# Tuning a nanobody against a limpet CARD protein

The nanobody covered a mostly helical surface of a CARD domain-containing protein from Patella caerulea. A stretch near the target's N-terminus and another near its C-terminus formed the site, mixing hydrophobic side chains with charged and polar ones. All structures and binding changes here were computed by a model, and none was measured.

Target sequence: MAQNRMSQSDYERIRTNYLYLIENLQAKNITGHLFQYGVIDHDDLEEINLREENKGRKAGVEILITKLRWCAGDSFNLFIKSLEEKGYHEVAQILKVSQYCLNIGYY

Starting nanobody: EVQLVESGGGLVQTGGSLRLSCTASGSVSNFLLLGWYRQVPGTQYELVAGITRDGKTIYEDSVKGRFTISRDNAKNTLYLQMNSLKPEDTGMYYCAGVEKGADKMSWGQGTQVTVSS

Computed backbone of the complex, before any changes:
């Protein structure tokens, strides 16, 4: 099984909000923070930024989300921190609270 | 906590229409994101259609052009008009969203939509 990927529970918070992120995020605003924190490497940063330049903002977000699947460790929390530091406070809040909505025992 | 109550689900034939309603106990305009989520058996919840606080609408690609989400702030009600329904639209539909400042999502009880071929 994959060992270098975001946990299922963390990635589900991103996947569940995929369409919201596509409409409300510009990936190049946060790739520098993600790189500095080690969530993505330099090749990832270049690929995301080039995809946005060549195929538009939404395509940039699509490839960012795809790459986040393969980001292990504290990557989700560092993604949230990057969003907050770049002024995406509403995006960050939505992602943080979504974990309560995935509880299988939800009443 | 805001309560959300859905209505309007049911059984309909392919090509038919349904209108879902969701009434909130608080202001629907204070949600950062408010929308309709669908659960297909064996899968996780997915956003089908949503409205952001500033009024931007969001649609899953498979429903674009067939579904219309709208919000009536005076009645604290969210609507989903579902036209040209297909069997793959079948699922449990939940009204759900994130109120500004909340520490969890608000979820309705769900309403079943079943589209027969």

Numbering runs sequentially along each chain, without an antibody scheme. Initially, the binder's CDR2 lay against target L19, Y20 and E23 and reached E90. CDR1 spanned target Y20 and the helix bearing E90, Q93 and I94, CDR3 followed that helix past V97, and the framework met target R15. A script chose the replacements, building each variant on the best design so far, which I call the parent.

## 1. A102P

Against the target, the A102P variant was predicted to perform far worse than the parent. In CDR3, A102 had hydrogen-bonded through its backbone to target Q93, and the variant could not be placed reliably. Proline lacks an amide hydrogen and restricts the backbone, either of which could have disrupted that bond.

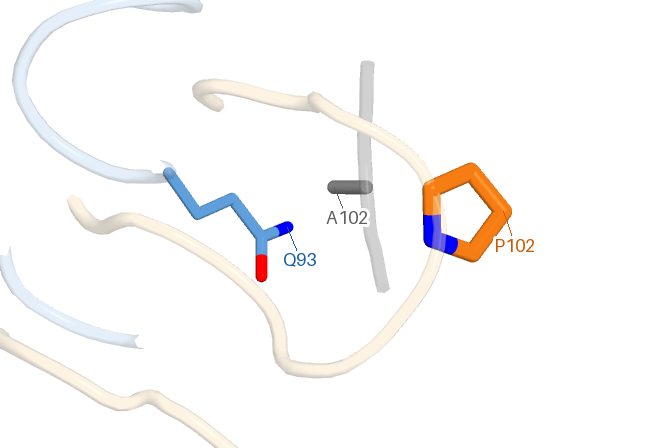
A102P laid onto the parent's pose, with the old side chain gray, the new one orange and target Q93 blue. The close-ups each come from a single predicted structure, whose polar contacts are dashed; some don't hold up in repeat predictions, and the text doesn't count them.

## 2. L33R

The modelled grip of the L33R variant loosened sharply. L33 in CDR1 had rested against target Y20, whereas arginine left the binding geometry uncertain. A long, charged side chain was probably a poor substitute for leucine in this hydrophobic contact.

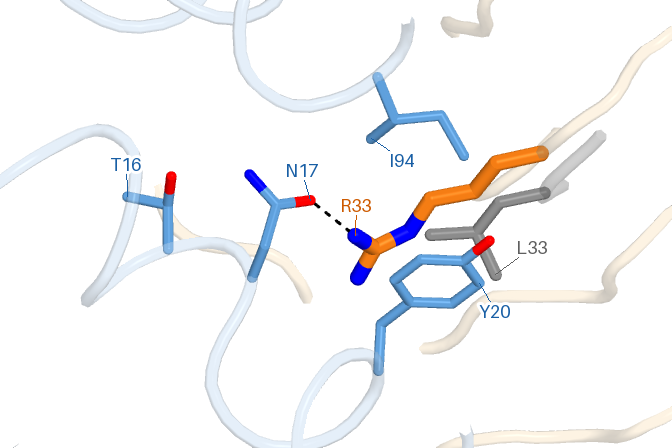
L33R with target T16, N17, Y20 and I94.

## 3. I58Y

Modelled in complex, the I58Y variant was seemingly a weaker binder. I58 in CDR2 had nestled among target L19, Y20 and E23. No dependable arrangement emerged with tyrosine, so I can only infer that its larger, flat ring fitted this spot less well than a compact branched chain.

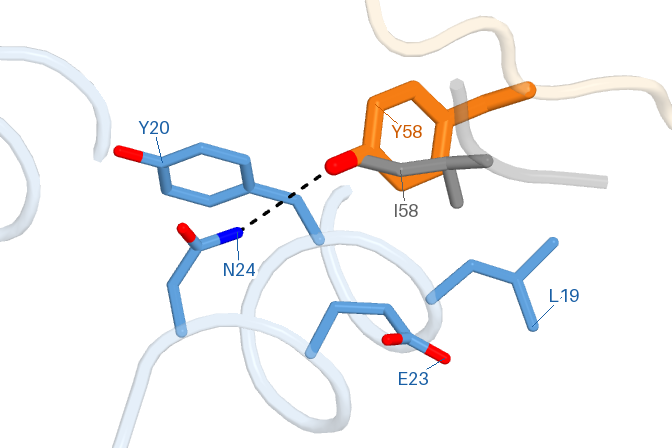
I58Y beside target L19, Y20, E23 and N24.

## 4. L32A

I'd call L32A neutral for predicted binding, so the parent stayed. L32 in CDR1 had touched target E90, Q93 and I94, and alanine kept E90 and I94. Binder L33 picked up target I94 and binder V98 picked up target Q93, while framework E46 lost its salt bridge to target R15. Neighbours may have compensated for the shorter side chain.

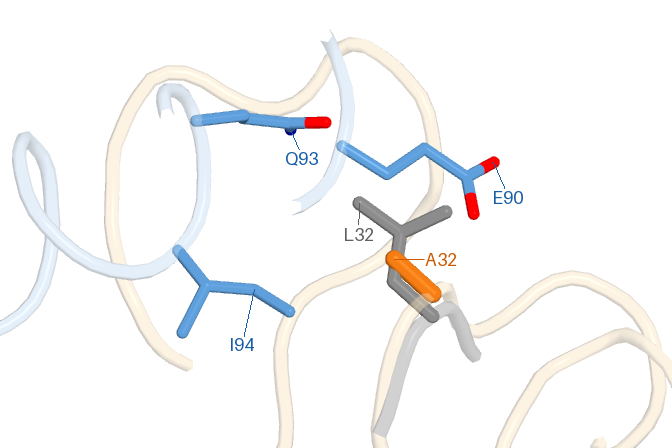
L32A with target E90, Q93 and I94.

## 5. L33W

The replacement L33W brought a decline in computed binding. The CDR1 leucine's contact with target Y20 gave way to an unresolved complex. Tryptophan is hydrophobic but bulky, so together with the arginine result, this suggested limited room at position 33.

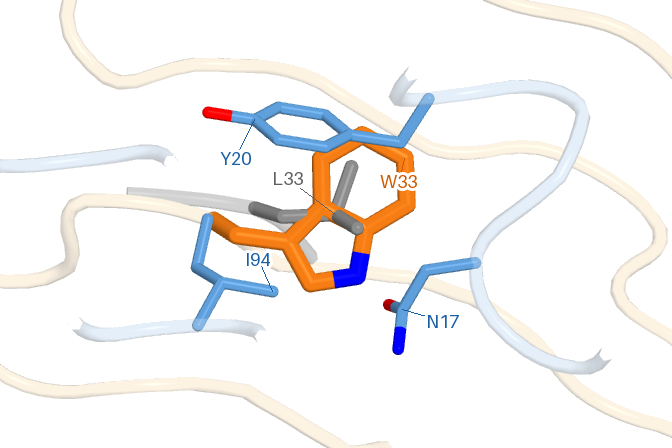
L33W near target N17, Y20 and I94.

## 6. G101Y/D103G/K104R

The G101Y/D103G/K104R variant performed far worse than the parent in the prediction. These CDR3 residues had only grazed the target: G101 at Q93, D103 at V97 and Y100, and K104 at V97. The variant had no trustworthy placement. Removing one glycine and adding another might have reshaped the loop, but no single replacement could be blamed.

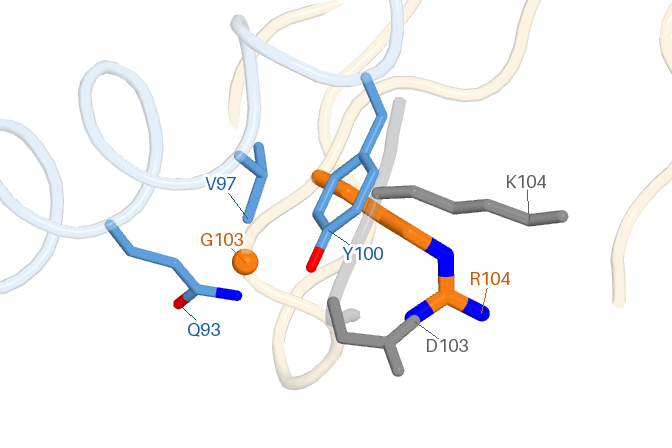
D103G and K104R laid onto the parent's pose, with target Q93, V97 and Y100.

## 7. K104N

With K104N, the predicted grip neither tightened nor loosened, and the replacement was not kept. Lysine and asparagine both just brushed target V97, suggesting that the charge at this CDR3 position contributed little.

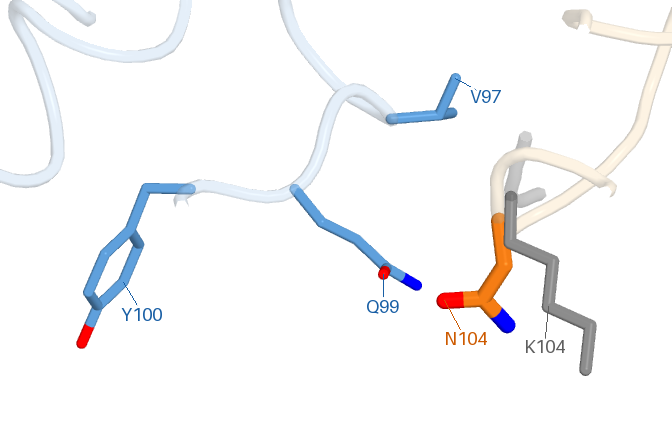
K104N with target V97, Q99 and Y100.

## 8. V98P

The modelled V98P variant appeared to be a weaker binder. V98, near the start of CDR3, had sat against target I94 and V97, and proline left the complex ill-defined. Although similar in size to valine, proline may have distorted the backbone that presented this hydrophobic contact.

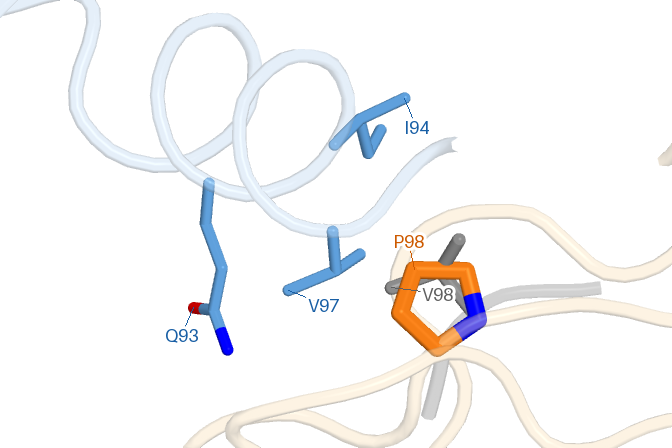
V98P beside target Q93, I94 and V97.

## 9. L32K/R53G/Y59L

I'd call L32K/R53G/Y59L a heavy loser for predicted binding. In the parent, CDR1 L32 lay against target E90, Q93 and I94, while in CDR2, R53 formed a salt bridge with target E90 and Y59 skimmed target L19. The variant's position was uncertain. Glycine cannot form that bridge and lysine added charge where leucine had been, but their effects were not separated.

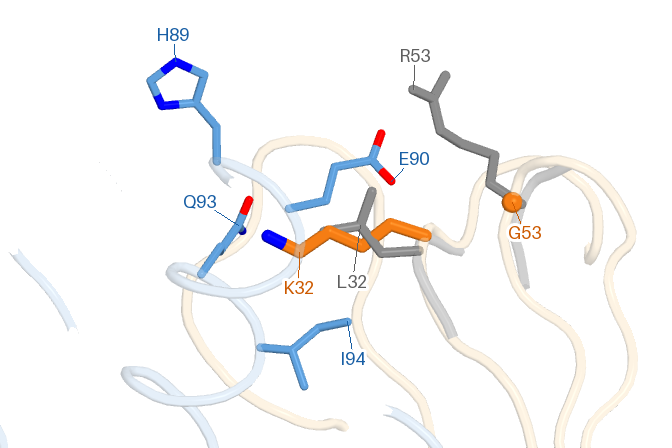
L32K and R53G laid onto the parent's pose, with target H89, E90, Q93 and I94.

## 10. M105V

The replacement M105V left computed binding about unchanged and was not carried forward. M105 in CDR3 had contacted target S98 and C101. Valine met target V97 instead, and framework L47 gained a contact with target L19, apparently an even trade.

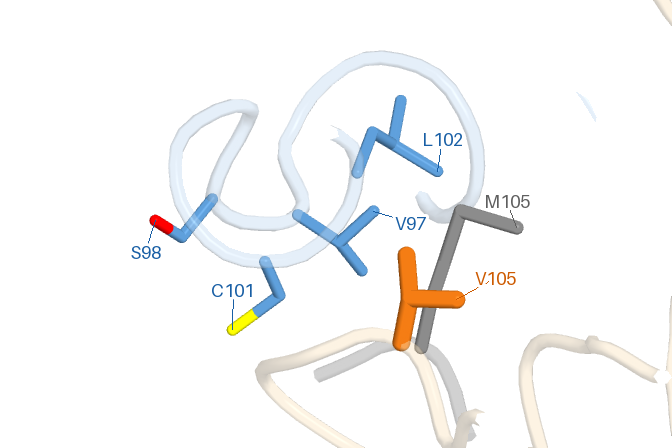
M105V with target V97, S98, C101 and L102.

## 11. A102T

Against the target, A102T was predicted to perform far worse than the parent. Alanine's backbone had bonded to target Q93, but threonine yielded no convincing complex. Threonine retains the amide hydrogen that proline lacks, so the two results together hinted that this part of CDR3 needed alanine's small size or backbone preferences.

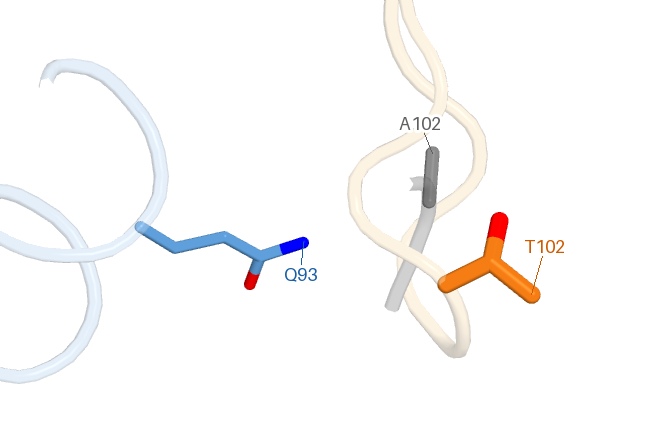
A102T laid onto the parent's pose beside target Q93.

## 12. Y59V/V98W/D103L

The computed grip of Y59V/V98W/D103L loosened greatly. Binder V98 had fitted against target I94 and V97, while CDR2 Y59 lightly met target L19 and CDR3 D103 lightly met target V97 and Y100. The new contacts could not be established. Crowding by tryptophan was plausible, though it was never tested alone.

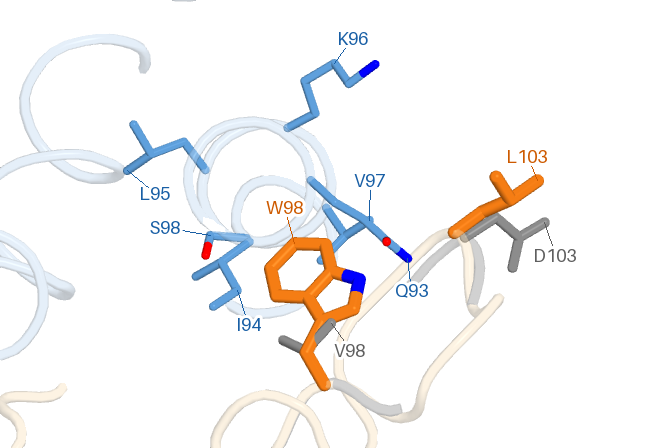
V98W and D103L laid onto the parent's pose, with target Q93 through S98.

## 13. T52V/Y59L/M105F

Modelled with the target, T52V/Y59L/M105F was seemingly a stronger binder, and it became the parent. In CDR2, V52 kept threonine's contact with target Y20, and L59 remained marginal at target L19. In CDR3, F105 lay against target V97 and S98, where methionine had met S98 and C101.

Binder L33 also gained target I94. Framework Y37 and Q44 formed hydrogen bonds to target N17 and R15 respectively, while binder E46 lost its salt bridge to R15. A less polar neighbour for target Y20 and a ring beside target V97 could both have helped, but the credit belonged to the set.

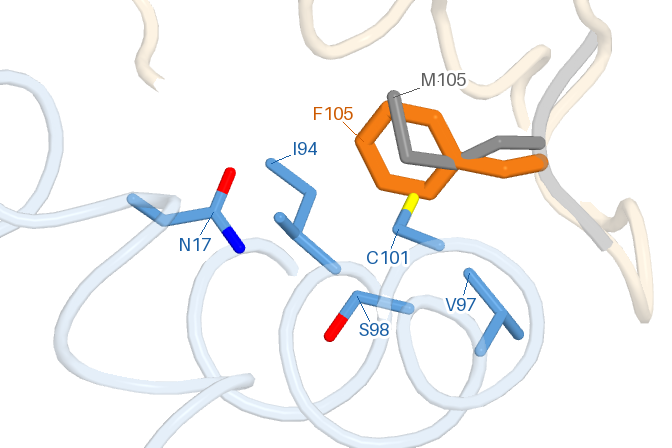
M105F with target N17, I94, V97, S98 and C101.

## 14. L32T

I'd call L32T neutral for modelled binding, and leucine stayed. Threonine preserved the CDR1 contacts with target E90 and I94 and turned the Q93 contact into a hydrogen bond. The backbone of binder E99 also bonded to Q93, but binder K56 lost a salt bridge to target E23. New hydrogen bonds need not help, since they replace bonds to water.

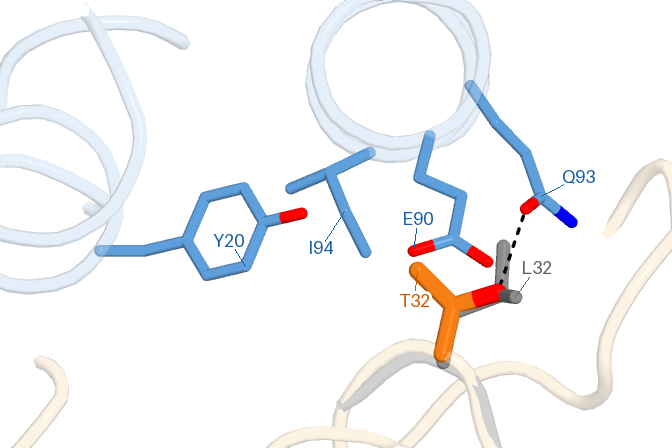
L32T near target Y20, E90, Q93 and I94.

## 15. L33I/R53L/F105Y

The replacements L33I/R53L/F105Y produced a decline in predicted binding. I33 in CDR1 retained target Y20 and I94, but L53 in CDR2 scarcely reached target E90, arginine's salt-bridge partner. Y105 in CDR3 kept target S98, gave up V97 and hydrogen-bonded to N17, while framework Y37 lost its own bond to N17. The missing salt bridge was a reasonable suspect, though not an isolated one.

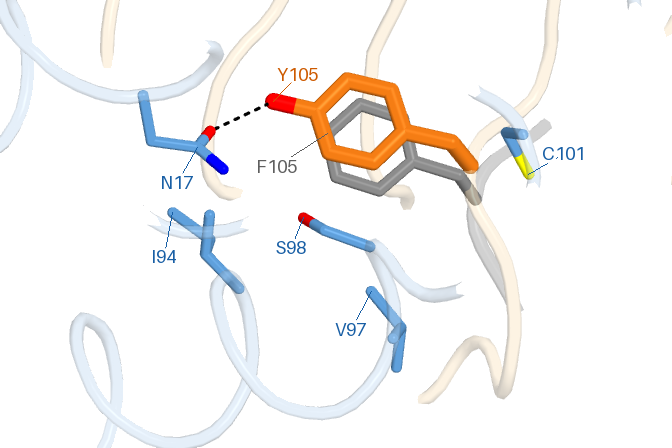
F105Y with target N17, I94, V97, S98 and C101.

## 16. L32R

The L32R variant performed far worse than the parent in the model. Leucine had contacted target E90, Q93 and I94, and arginine gave no reliable binding mode. Nearby E90 might seem to invite a positive charge, but this CDR1 site probably could not accommodate such a long, charged chain.

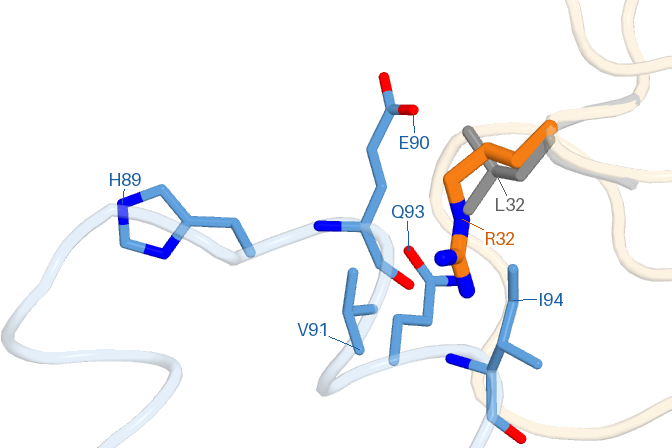
L32R laid onto the parent's pose, with target H89, E90, V91, Q93 and I94.

## 17. K56R

The predicted grip of K56R tightened, making it the new parent. In CDR2, lysine had formed a salt bridge with target E23 and a hydrogen bond to its backbone. Arginine bonded to target N24 instead. Framework L47 gained contacts with target L19 and Y20, while binder E60 lost L19. Arginine's longer reach and broad hydrogen-bonding tip may have let this side of the interface settle better.

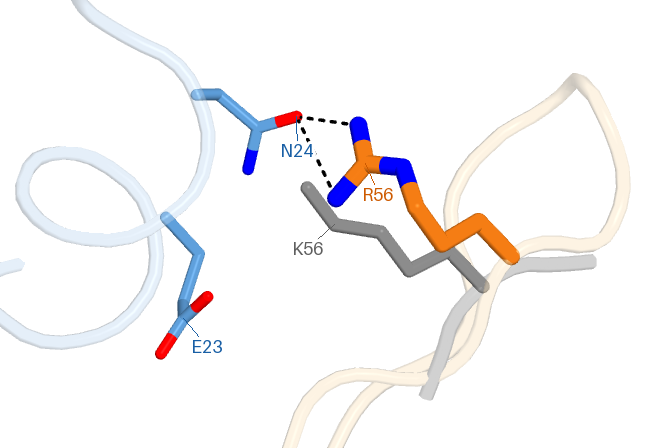
K56R beside target E23 and N24.

## 18. K100E

In the modelled complex, K100E was seemingly a stronger binder, and it was carried forward. Neither lysine nor glutamate at this CDR3 position touched the target consistently, and framework Q44 lost its packing against target R15. The contacts did not explain the gain.

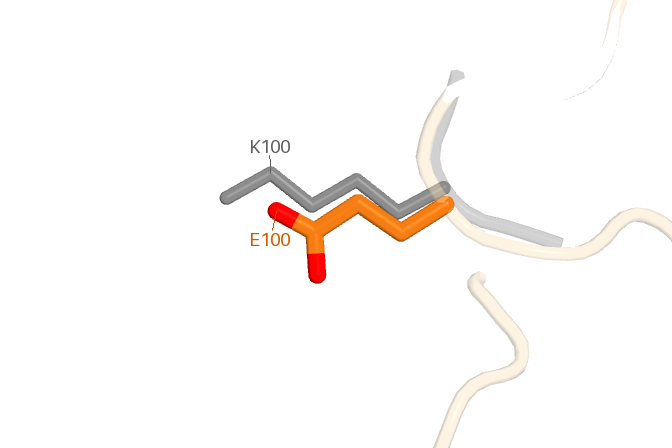
K100E, with no target residue close enough to be drawn.

## 19. L32I

I'd call L32I neutral for predicted binding, so the parent was retained. Isoleucine met target E90, Q93 and I94 just as leucine had, consistent with a CDR1 site that tolerated modest, uncharged side chains.

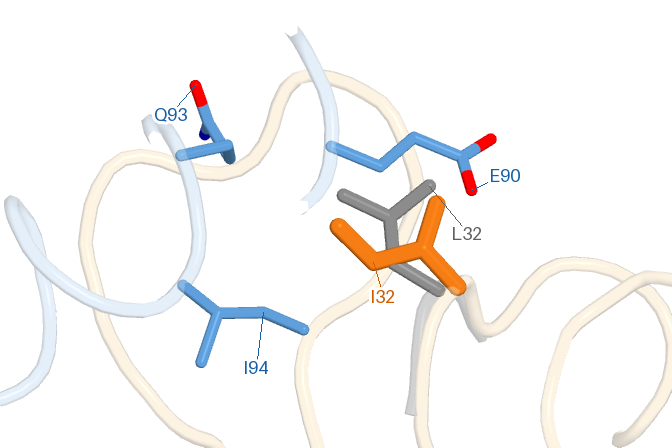
L32I with target E90, Q93 and I94.

## The resulting design and what the target favored

The best design was variant 18, carrying T52V/K56R/Y59L/K100E/M105F. It was predicted to bind far better than the starting nanobody, although confidence in its interface was only moderate.

Final nanobody: EVQLVESGGGLVQTGGSLRLSCTASGSVSNFLLLGWYRQVPGTQYELVAGIVRDGRTILEDSVKGRFTISRDNAKNTLYLQMNSLKPEDTGMYYCAGVEEGADKFSWGQGTQVTVSS

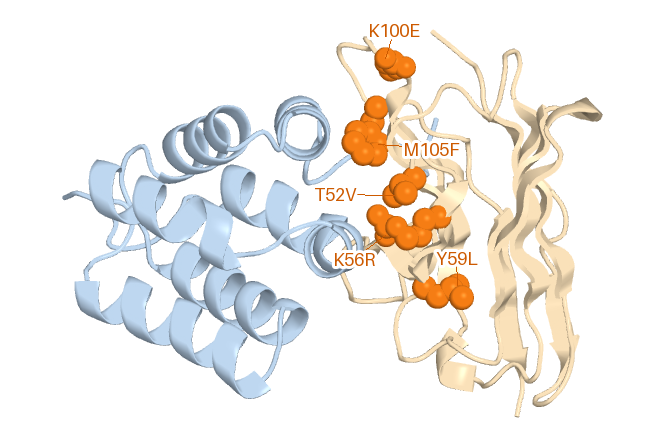
The whole final complex, with the target pale blue, the binder pale orange and side chains that differ from the start as orange spheres.

The predictions favored fitted hydrophobic side chains over two patches. Binder L33, L47, V52 and I58 gathered around target Y20, while binder V98 and F105 covered target I94 and V97. V52 and F105 were supported only as part of a set with L59. Binder position 32 accepted leucine, alanine, threonine or isoleucine about equally.

Around those patches, the favored design placed binder R53 against target E90, binder R56 at target N24, and a small A102 with its backbone bonded to target Q93. Glutamate was preferred to lysine at binder position 100, for no evident structural reason. The framework also took part, although it was never varied: Y37, Y45 and L47 hydrogen-bonded to target N17, R15 and T16 respectively, and Y94 and W107 met target I104. Binder K64 remained close to target K58, a possible repulsion.

On these predictions, I'd avoid giving the binder arginine at 32 or 33, tryptophan at 33, tyrosine at 58, proline at 98, and proline or threonine at 102. I'd also keep R53, with the caveat that both losing variants that removed it carried other replacements.